# Side-chain replacements in a minibinder against a Dyella LprI-like protein

The target was the lysozyme inhibitor LprI-like N-terminal domain-containing protein from an unclassified Dyella.

Target sequence: MDARRSEKATVTPRESAPQERPRITAFIAIAAGLTTERAAQDGRLNTTYKALLGKLQGEAKDDLVIAERARLDFHNKSDSLESALYGDGRVADLEVTQNEVFRLCERANTLERYLSIANDL

Starting binder sequence: MSRRQRLRIDLILFLRFLRRLKAVGLIDADTVFELIDEFIEIMGDSAPEEVDEARRRVERNPEAAEEVFRGLERLVEEEIARV

This is the structural model for those sequences.
């Protein structure tokens, strides 16, 4: 744990902060979780994309490449818009990151459905 | 964007964050102290006096953290309605 001590009225008017941190606050825990999930969904997206590229040929493969370029551009522009709307605070930063993760997750899910179809061919 | 609009956005996002913390159960005394500090930073000079009392309550009794958290959530809801 935990280096910080609960405060009480009986404590002398004094005080020494005997307890320090590191403490894992909810801000830190949420940020760390989002960073981990973002990396996982990005990895899942890229792994699935590469597998799908390996299954497709010709025009379908070209169309997949074009679609992924458009998806990445949309993703980046969405980040820019949300940063402008939500502002610069750390709660705002967490919200933008949450939305990044959501978009990556949904895209990875979609690519997995495409890959499932391609594997049945 | 007006100052009132910025304040309203900040409060709405903060409320969503509070509700996320409640849903996943990440509420302890240290978290409540940081949430109070964040609320004061958002509100600035407009921060209601109740927030100072809320901090002292958790200082005296860390086990009150969830009760104080719920009070903070209500206070944020009230500020949103006022803005």
């Amino acid at each position: 744990m935990d280096a910080r001590r609960s405060e009480k009225a009986t404590v002398t008017p004094r005080e020494s902060a005997p307890q320090e941190r590191p403490r894992i606050t909810a801000f830190i825990a949420i940020a760390a979780g989002l960073t981990t999930e973002r990396a996982a969904q990005d990895g899942r997206l890229n792994t699935t994309y590469k597998a799908l590229l390996g299954k497709l040929q010709g025009e379908a493969k070209d169309d997949l490449v074009i679609a992924e370029r458009a998806r990445l551009d949309f993703h980046n522009k969405s980040d820019s818009l949300e940063s402008a709307l939500y502002g610069d605070g750390r709660v705002a930063d967490l919200e933008v990151t949450q939305n990044e993760v959501f978009r990556l997750c949904e895209r990875a899910n979609t690519l997995e459905r495409y890959l499932s179809i391609a594997n049945d061919l | 964007m007006s100052r009132r609009q910025r304040l309203r956005i900040d409060l709405i996002l903060f409320l969503r964050f509070l509700r996320r913390l409640k849903a996943v159960g990440l509420i302890d005394a240290d978290t409540v102290f940081e949430l109070i500090d964040e609320f004061i930073e958002i509100m600035g000079d407009s921060a209601p006096e109740e927030v100072d009392e809320a901090r002292r309550r958790v200082e005296r009794n860390p086990e009150a953290a969830e009760e104080v958290f719920r009070g903070l959530e209500r206070l944020v809801e009230e500020e949103i309605a006022r803005v």

All structures and effects on binding were predicted by computer, and none was measured.

## Trial 1: F17W/R20Q/D30H/R60Y

The binder carrying F17W/R20Q/D30H/R60Y scored below the starting design, which remained the parent sequence. In helix 1, Phe17 had rested against the target's nonpolar Phe27, Ile30, Val91 and Leu94. The larger Trp17 reached target Gln98 and hydrogen-bonded to target Glu95, but lost target Phe27. Gln20 exchanged a salt bridge with target Glu95 for a hydrogen bond to target Gln98, and His30 in helix 2 gave up a salt bridge with target Arg23. Position 60, in helix 3, lay outside the interface.

The binder also shifted, its Thr31 losing a hydrogen bond to the backbone of target Ala26. Either the bulkier ring or the missing charge pairs could have been responsible.

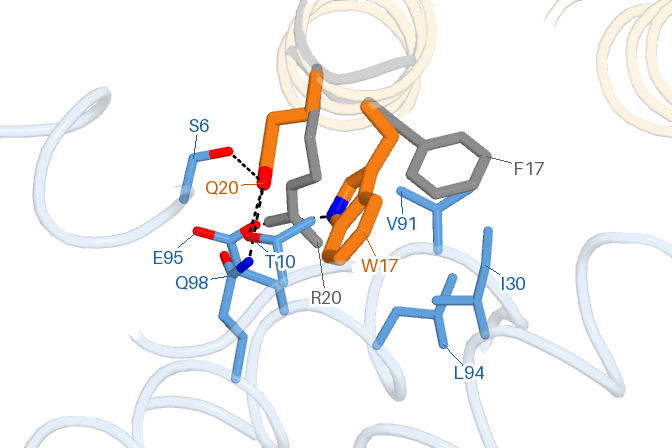
F17W and R20Q near target Ile30, Val91, Leu94, Glu95 and Gln98, with the old binder laid onto the new pose, old side chains gray, new ones orange and target residues blue. Here and below, any dashes link polar atoms that lie close in one sampled model; only those that persist from model to model count as bonds in the text.

## Trial 2: F14L/L21A/V24L/T31S

Predicted binding was improved by F14L/L21A/V24L/T31S, and this variant became the parent sequence. In helix 1, shortening Leu21 to alanine removed most of its contact with target Ala26 and Ile30, while Leu24 reached target Ile30 as valine had not. Leu14, like the phenylalanine before it, only grazed target Val91. In helix 2, Ser31 preserved threonine's hydrogen bond to the backbone of target Ala26, without the accompanying packing.

Nearby, binder Phe17 traded target Val91 for Ala26, binder Arg20 met target Ile30, and binder Leu26 met target Ala29. Redistributing the bulk may have seated this target helix more snugly, although no single replacement could be credited.

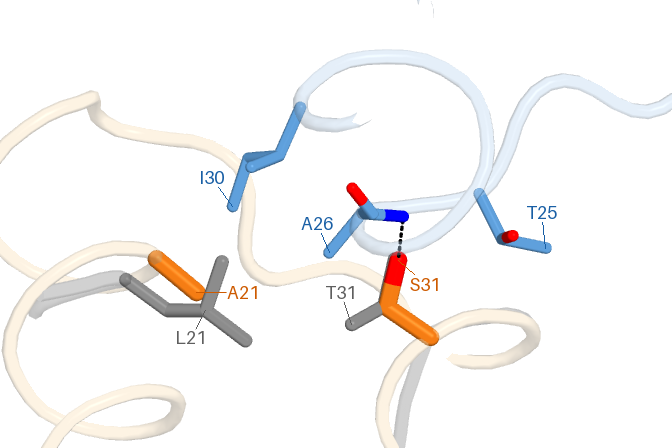
T31S and L21A beside target Thr25, Ala26 and Ile30.

## Trial 3: L14K

L14K came out behind in the prediction and was dropped. Leucine and lysine at this helix 1 position both made only glancing contact with target Val91. The losses appeared in helix 2, where Glu34 and Leu35 ceased to pack against target Phe27, and Glu38 against target Val91. A charged group, which is costly to withdraw from water, may have unsettled this nonpolar patch.

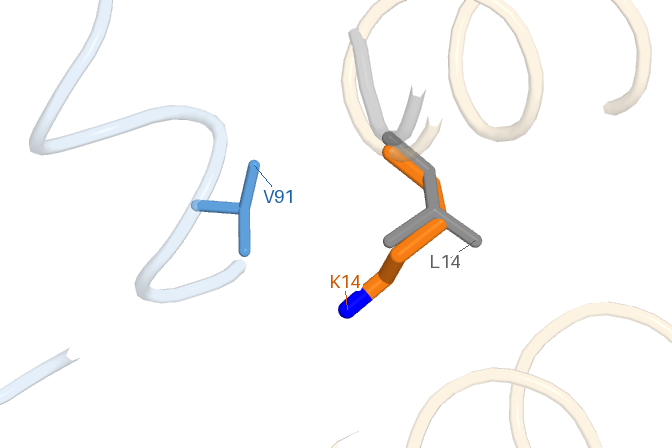
L14K beside target Val91.

## Trial 4: F33Y

With F33Y, predicted binding was essentially unchanged, and the parent sequence was retained. Neither ring at this helix 2 position made lasting contact with the target, so the added hydroxyl presumably had no partner there. Binder Asp30 gained packing against target Arg23, to no evident benefit.

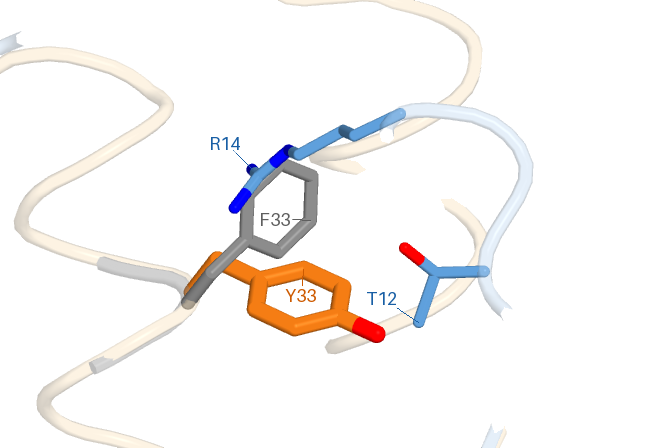
F33Y with target Thr12 and Arg14, the old binder superimposed on the new pose.

## Trial 5: R6Q/I9E/R16E/D28S

The combination R6Q/I9E/R16E/D28S scored far below the parent sequence and was discarded. In helix 1, Arg6 had donated hydrogen bonds to the backbone of target Leu85 and Tyr86, and Arg16 had formed a salt bridge with target Glu95. Ile9 in the same helix and Asp28 in the following loop had only brushed the target.

The variant could not be placed reliably, leaving its contacts unknown. Plausibly, Glu16 repelled target Glu95, while the shorter, neutral Gln6 was a poor substitute for arginine against backbone carbonyls.

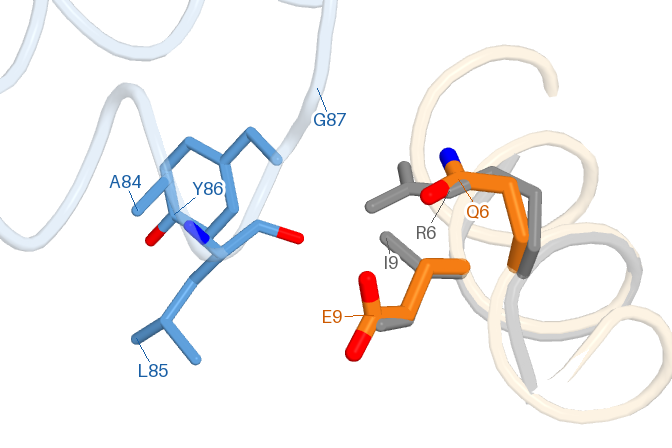
R6Q and I9E near target Ala84, Leu85, Tyr86 and Gly87, the variant superimposed on the earlier pose.

## Trial 6: E34T

E34T reduced predicted binding and was not kept. From helix 2, Glu34 had hydrogen-bonded to target Thr25, lain against target Thr25 and Phe27, and paired with target Arg90. Thr34 retained only the contact with target Phe27. Threonine carried no charge and was probably too short to reach the polar partners of the carboxylate.

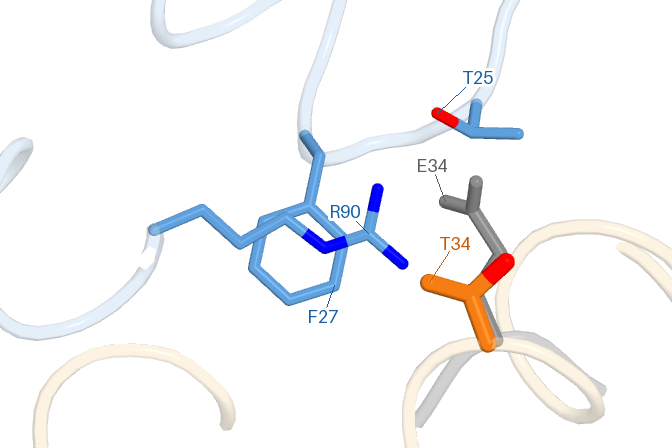
E34T beside target Thr25, Phe27 and Arg90.

## Trial 7: D10V/L13V/R20W/A21Y

The helix 1 replacements D10V/L13V/R20W/A21Y came out far behind in the prediction, so the parent sequence stood. Binder Leu13 had nestled among target Tyr86, Ala92 and Glu95, and binder Arg20 had leaned on target Ile30. The binder's Asp10 and Ala21 had made only marginal contacts.

No dependable model of the new complex emerged. Valine may have underfilled the space at position 13, or the large rings at 20 and 21 may have crowded target Ile30, but these possibilities were not separated.

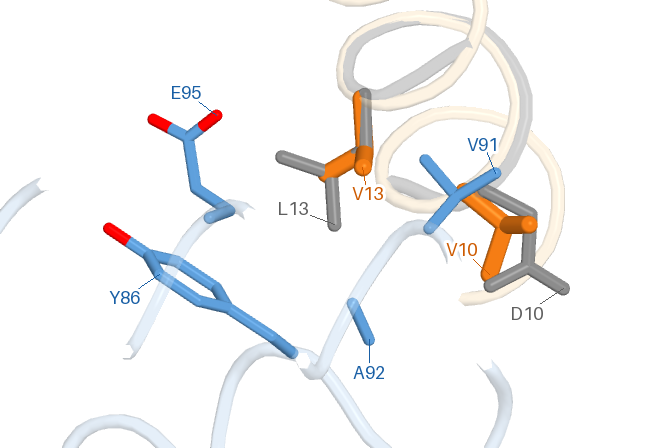
L13V and D10V near target Tyr86, Val91, Ala92 and Glu95, the variant laid onto the earlier pose.

## Trial 8: R6E/F17H/R20K/L26M

Predicted binding was greatly reduced by R6E/F17H/R20K/L26M, and the set was rejected. Binder Phe17 and Arg20 in helix 1, with Leu26 in the loop, had surrounded target Ile30. The variant's position on the target was too uncertain to assign new contacts. On chemical grounds, Glu6 could not donate arginine's hydrogen bonds to the target backbone, and the polar His17 probably suited a hydrophobic surface less well than phenylalanine.

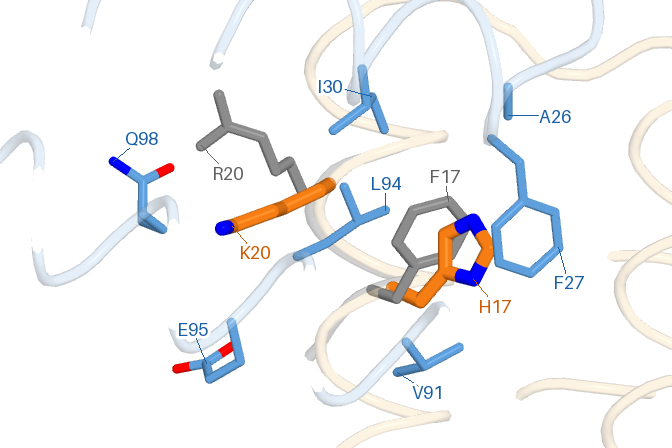
F17H and R20K near target Ala26, Phe27, Ile30, Leu94 and Glu95, the variant laid onto the earlier pose.

## Trial 9: I40K

I40K scored about level with the parent sequence and was not adopted. Neither side chain at this helix 2 site engaged the target, which probably explained why a charge was tolerated. Binder Glu34 gained a hydrogen bond to the backbone of target Phe27 and packing against target Arg90, while binder Leu35 lost target Phe27.

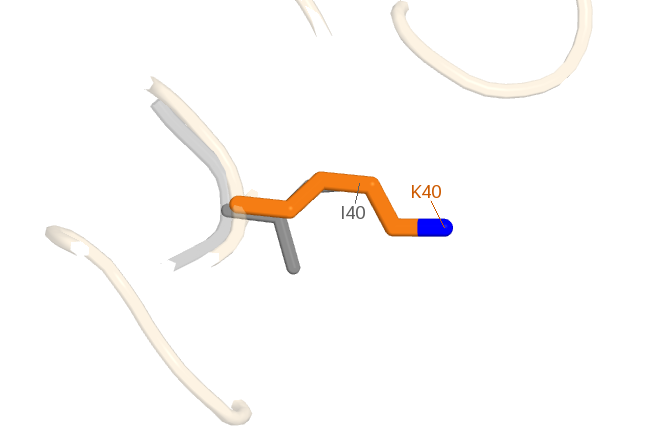
I40K, with no target residue near enough to be drawn.

## Trial 10: D10I/F17Y/D30H/S31F

The variant D10I/F17Y/D30H/S31F scored far below the parent sequence and was set aside. In helix 1, Tyr17 kept most of the earlier ring's packing, though not with target Ala26, and added a hydrogen bond to the backbone of target Phe27. Binder Ile10 and His30 merely skimmed the surface. In helix 2, Phe31 lay against target Ala26 but could not reproduce serine's hydrogen bond.

Elsewhere, binder Arg6 lost its bond to target Tyr86, and binder Leu13 and Leu26 each lost some packing, although binder Met1 and Ile9 gained some. A large ring in place of the small hydroxyl side chain at 31 was a plausible cause, but was not tested alone.

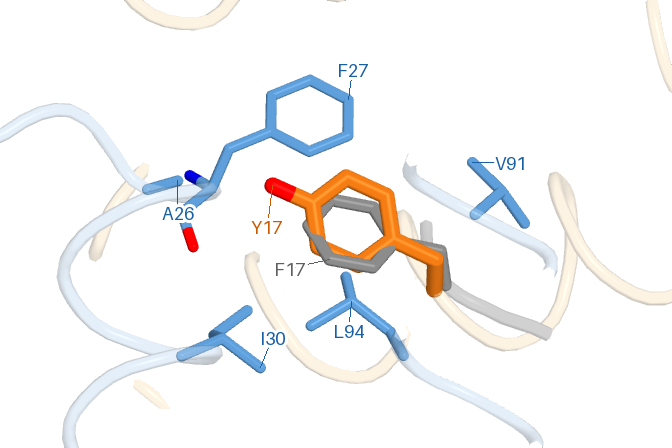
F17Y among target Ala26, Phe27, Ile30, Val91 and Leu94.

## Trial 11: L35G

L35G left predicted binding about the same, and leucine stayed in the parent sequence. Removing this helix 2 side chain abolished its contact with target Phe27, while binder Glu34 gained a hydrogen bond to that residue's backbone. Either the leucine contact contributed little or the new bond made up for it.

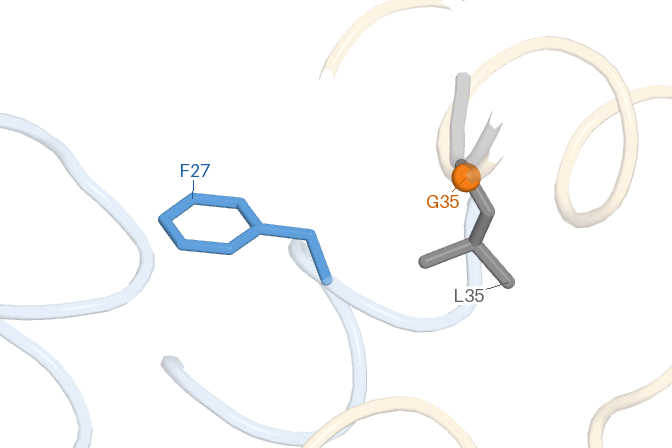
L35G beside target Phe27.

## Trial 12: F17Y

On its own, F17Y came out roughly even in the prediction and was not carried forward. The helix 1 ring still covered target Phe27, Ile30 and Leu94. It gained a hydrogen bond to the backbone of target Phe27 but lost target Ala26, and binder Leu35 parted from target Phe27. The new bond perhaps only repaid the cost of burying a hydroxyl. This result suggested that the large decline in trial 10 depended on the other replacements.

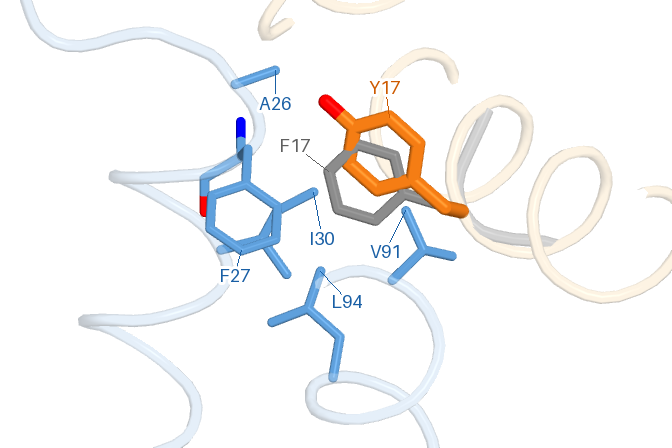
F17Y among target Ala26, Phe27, Ile30, Val91 and Leu94, the old binder laid onto the new pose.

## Trial 13: R3P

Predicted binding was practically unchanged by R3P, so the parent sequence was kept. Position 3 had no stable target contact in either form, and the only gain was packing of binder Asp30 against target Arg23. Proline usually disrupts helices, but was probably tolerated so near the start of helix 1, where backbone amides lack helical partners anyway.

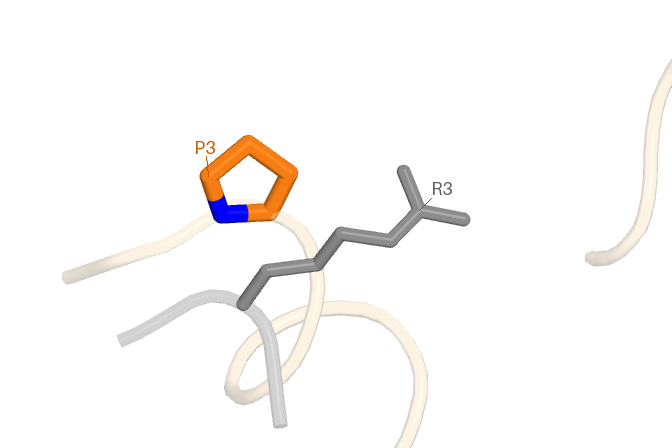
R3P, with no target residue close enough to show.

## Trial 14: F17L/F33Y/E38F/F39M

F17L/F33Y/E38F/F39M came out behind in the prediction and was not retained. In helix 1, Leu17 touched target Phe27, Ile30, Val91 and Leu94, but no longer Ala26. In helix 2, Phe38 replaced a salt bridge to target Arg90 with packing across target Phe27, Arg90 and Val91, while positions 33 and 39 stayed clear of the target.

Binder Ala21 and Phe69 also met target Phe27, but binder Leu26 lost target Ala29 and Ile30, and binder Glu34 no longer packed against target Thr25. These losses may have outweighed the gains.

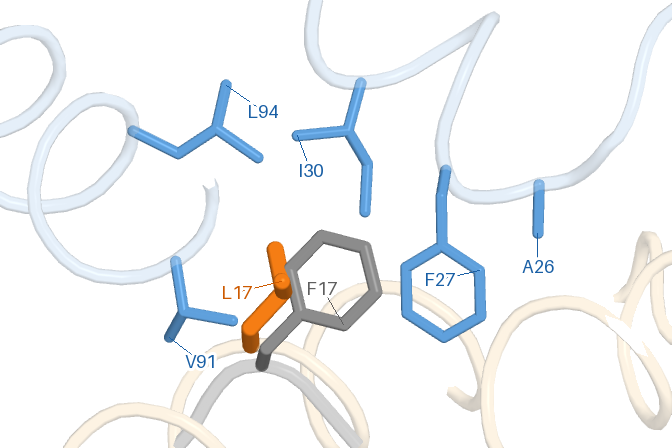
F17L among target Ala26, Phe27, Ile30, Val91 and Leu94.

## Trial 15: L26S

L26S scored below the parent sequence and was dropped. From the loop between helices 1 and 2, Leu26 had covered target Ala26, Ala29 and Ile30, whereas Ser26 made no persistent contact. Since nothing changed elsewhere, the likely cost was the uncovering of this nonpolar surface.

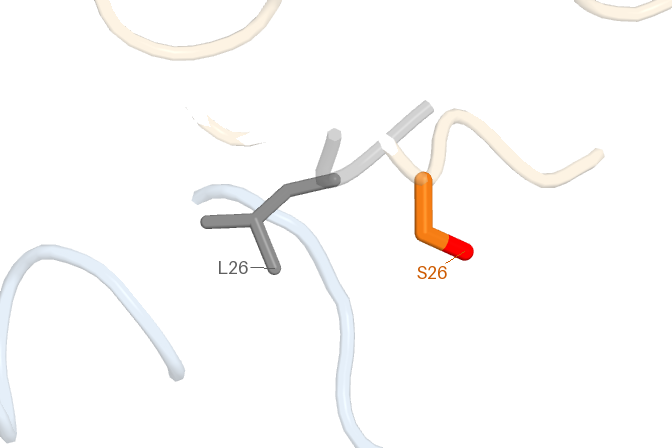
L26S, with the old binder laid onto the new pose and no target residue near enough to draw.

## Trial 16: E38F

Taken alone, E38F scored above the parent sequence and was carried forward. In helix 2, Glu38 had paired with target Arg90 and touched target Val91. Phe38 packed against both and extended to target Phe27. Binder Glu34 lost its own salt bridge to target Arg90 but gained a hydrogen bond to the backbone of target Phe27, and binder Leu35 lost its contact there.

An aromatic ring against this largely nonpolar surface was apparently worth more than the charge pairs, which compete with water. The decline in trial 14 therefore probably arose from the accompanying replacements or their combination with this one.

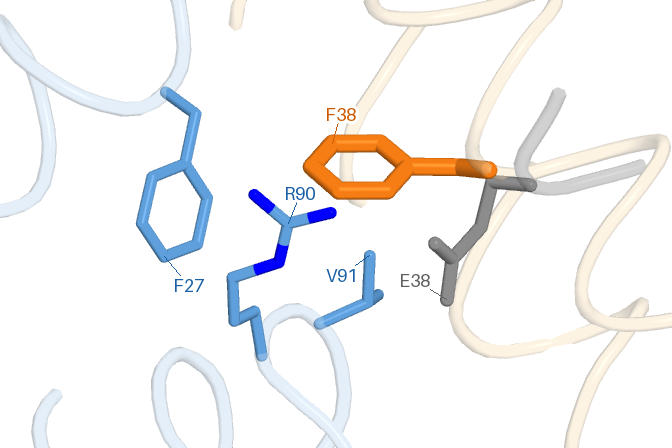
E38F beside target Phe27, Arg90 and Val91.

## Trial 17: R55E

R55E came out on a par with the new parent sequence in the prediction and was not adopted. This helix 3 position lay outside the interface, and no contacts changed. The reversed charge was presumably too remote to matter.

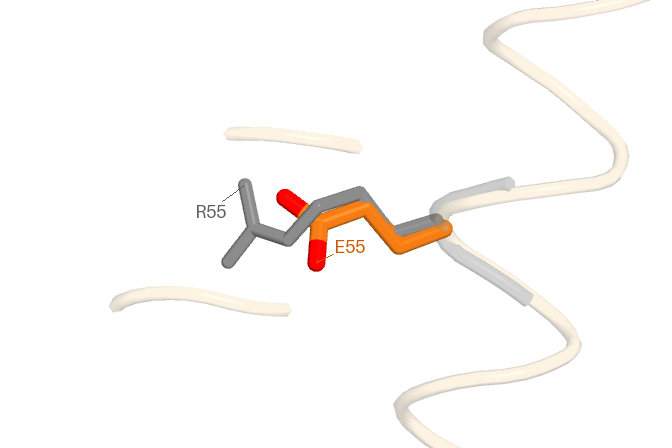
R55E, with no target residue within drawing range.

## Trial 18: S31T/F38E/I40F/A64K

With S31T/F38E/I40F/A64K, predicted binding was reduced, and the parent sequence stood. In helix 2, Thr31 kept the hydrogen bond to target Ala26 and added packing. Binder Glu38 still touched target Phe27 and Val91, and both it and binder Glu34 regained salt bridges with target Arg90, though Glu34 lost its bond to the backbone of target Phe27. Phe40 in helix 2 and Lys64 in helix 4 did not engage the target. Loss of the ring at 38 was the explanation most consistent with trial 16, although it was not isolated here.

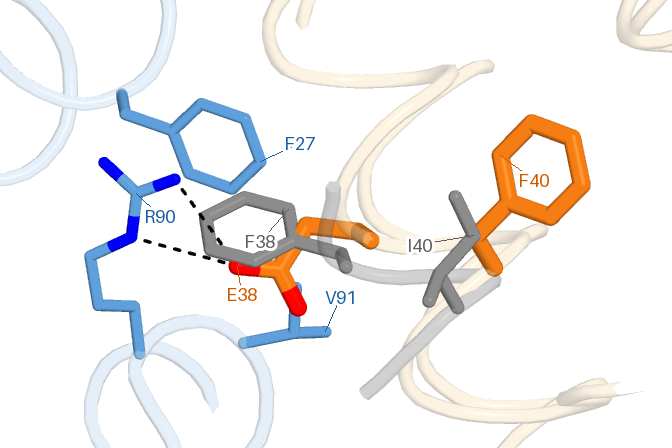
F38E and I40F with target Phe27, Arg90 and Val91.

## The final design

The best design was that of trial 16. It carried F14L/L21A/V24L/T31S/E38F and came out far ahead of the starting binder in the prediction, with a confidently modelled interface.

Final binder sequence: MSRRQRLRIDLILLLRFLRRAKALGLIDADSVFELIDFFIEIMGDSAPEEVDEARRRVERNPEAAEEVFRGLERLVEEEIARV

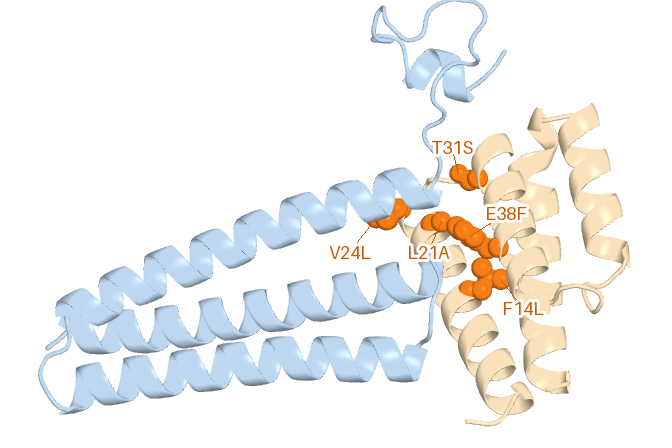
The whole final complex, with the target pale blue, the binder pale orange and side chains that differ from the start shown as orange spheres.

## What the predictions favored

The predictions favored hydrophobic cover for target Ala26, Phe27, Ala29, Ile30, Val91 and Leu94. The binder supplied it with phenylalanine at 17, where tyrosine served about equally, leucine at 26, and phenylalanine in preference to glutamate at 38. Its small Ala21 and longer Leu24 were favored as part of a group, and its Leu13 extended the packing to target Tyr86 and Ala92.

Around this core, the preferred model placed binder Arg6 against the backbone of target residues 84 to 86, binder Arg16 opposite target Glu95, a small hydroxyl side chain at 31 against the backbone of target Ala26, and the long Glu34 within hydrogen-bonding reach of target Thr25 and Phe27. Of these polar positions, only 34 was tested alone.

The predictions disfavored lysine at binder position 14, serine at 26 and threonine at 34. The largest declines came from combinations that removed Arg6 or introduced bulky rings at 20 and 21 or at 31, though individual blame remained uncertain. The single replacements at 3, 33, 35, 40 and 55 made little predicted difference.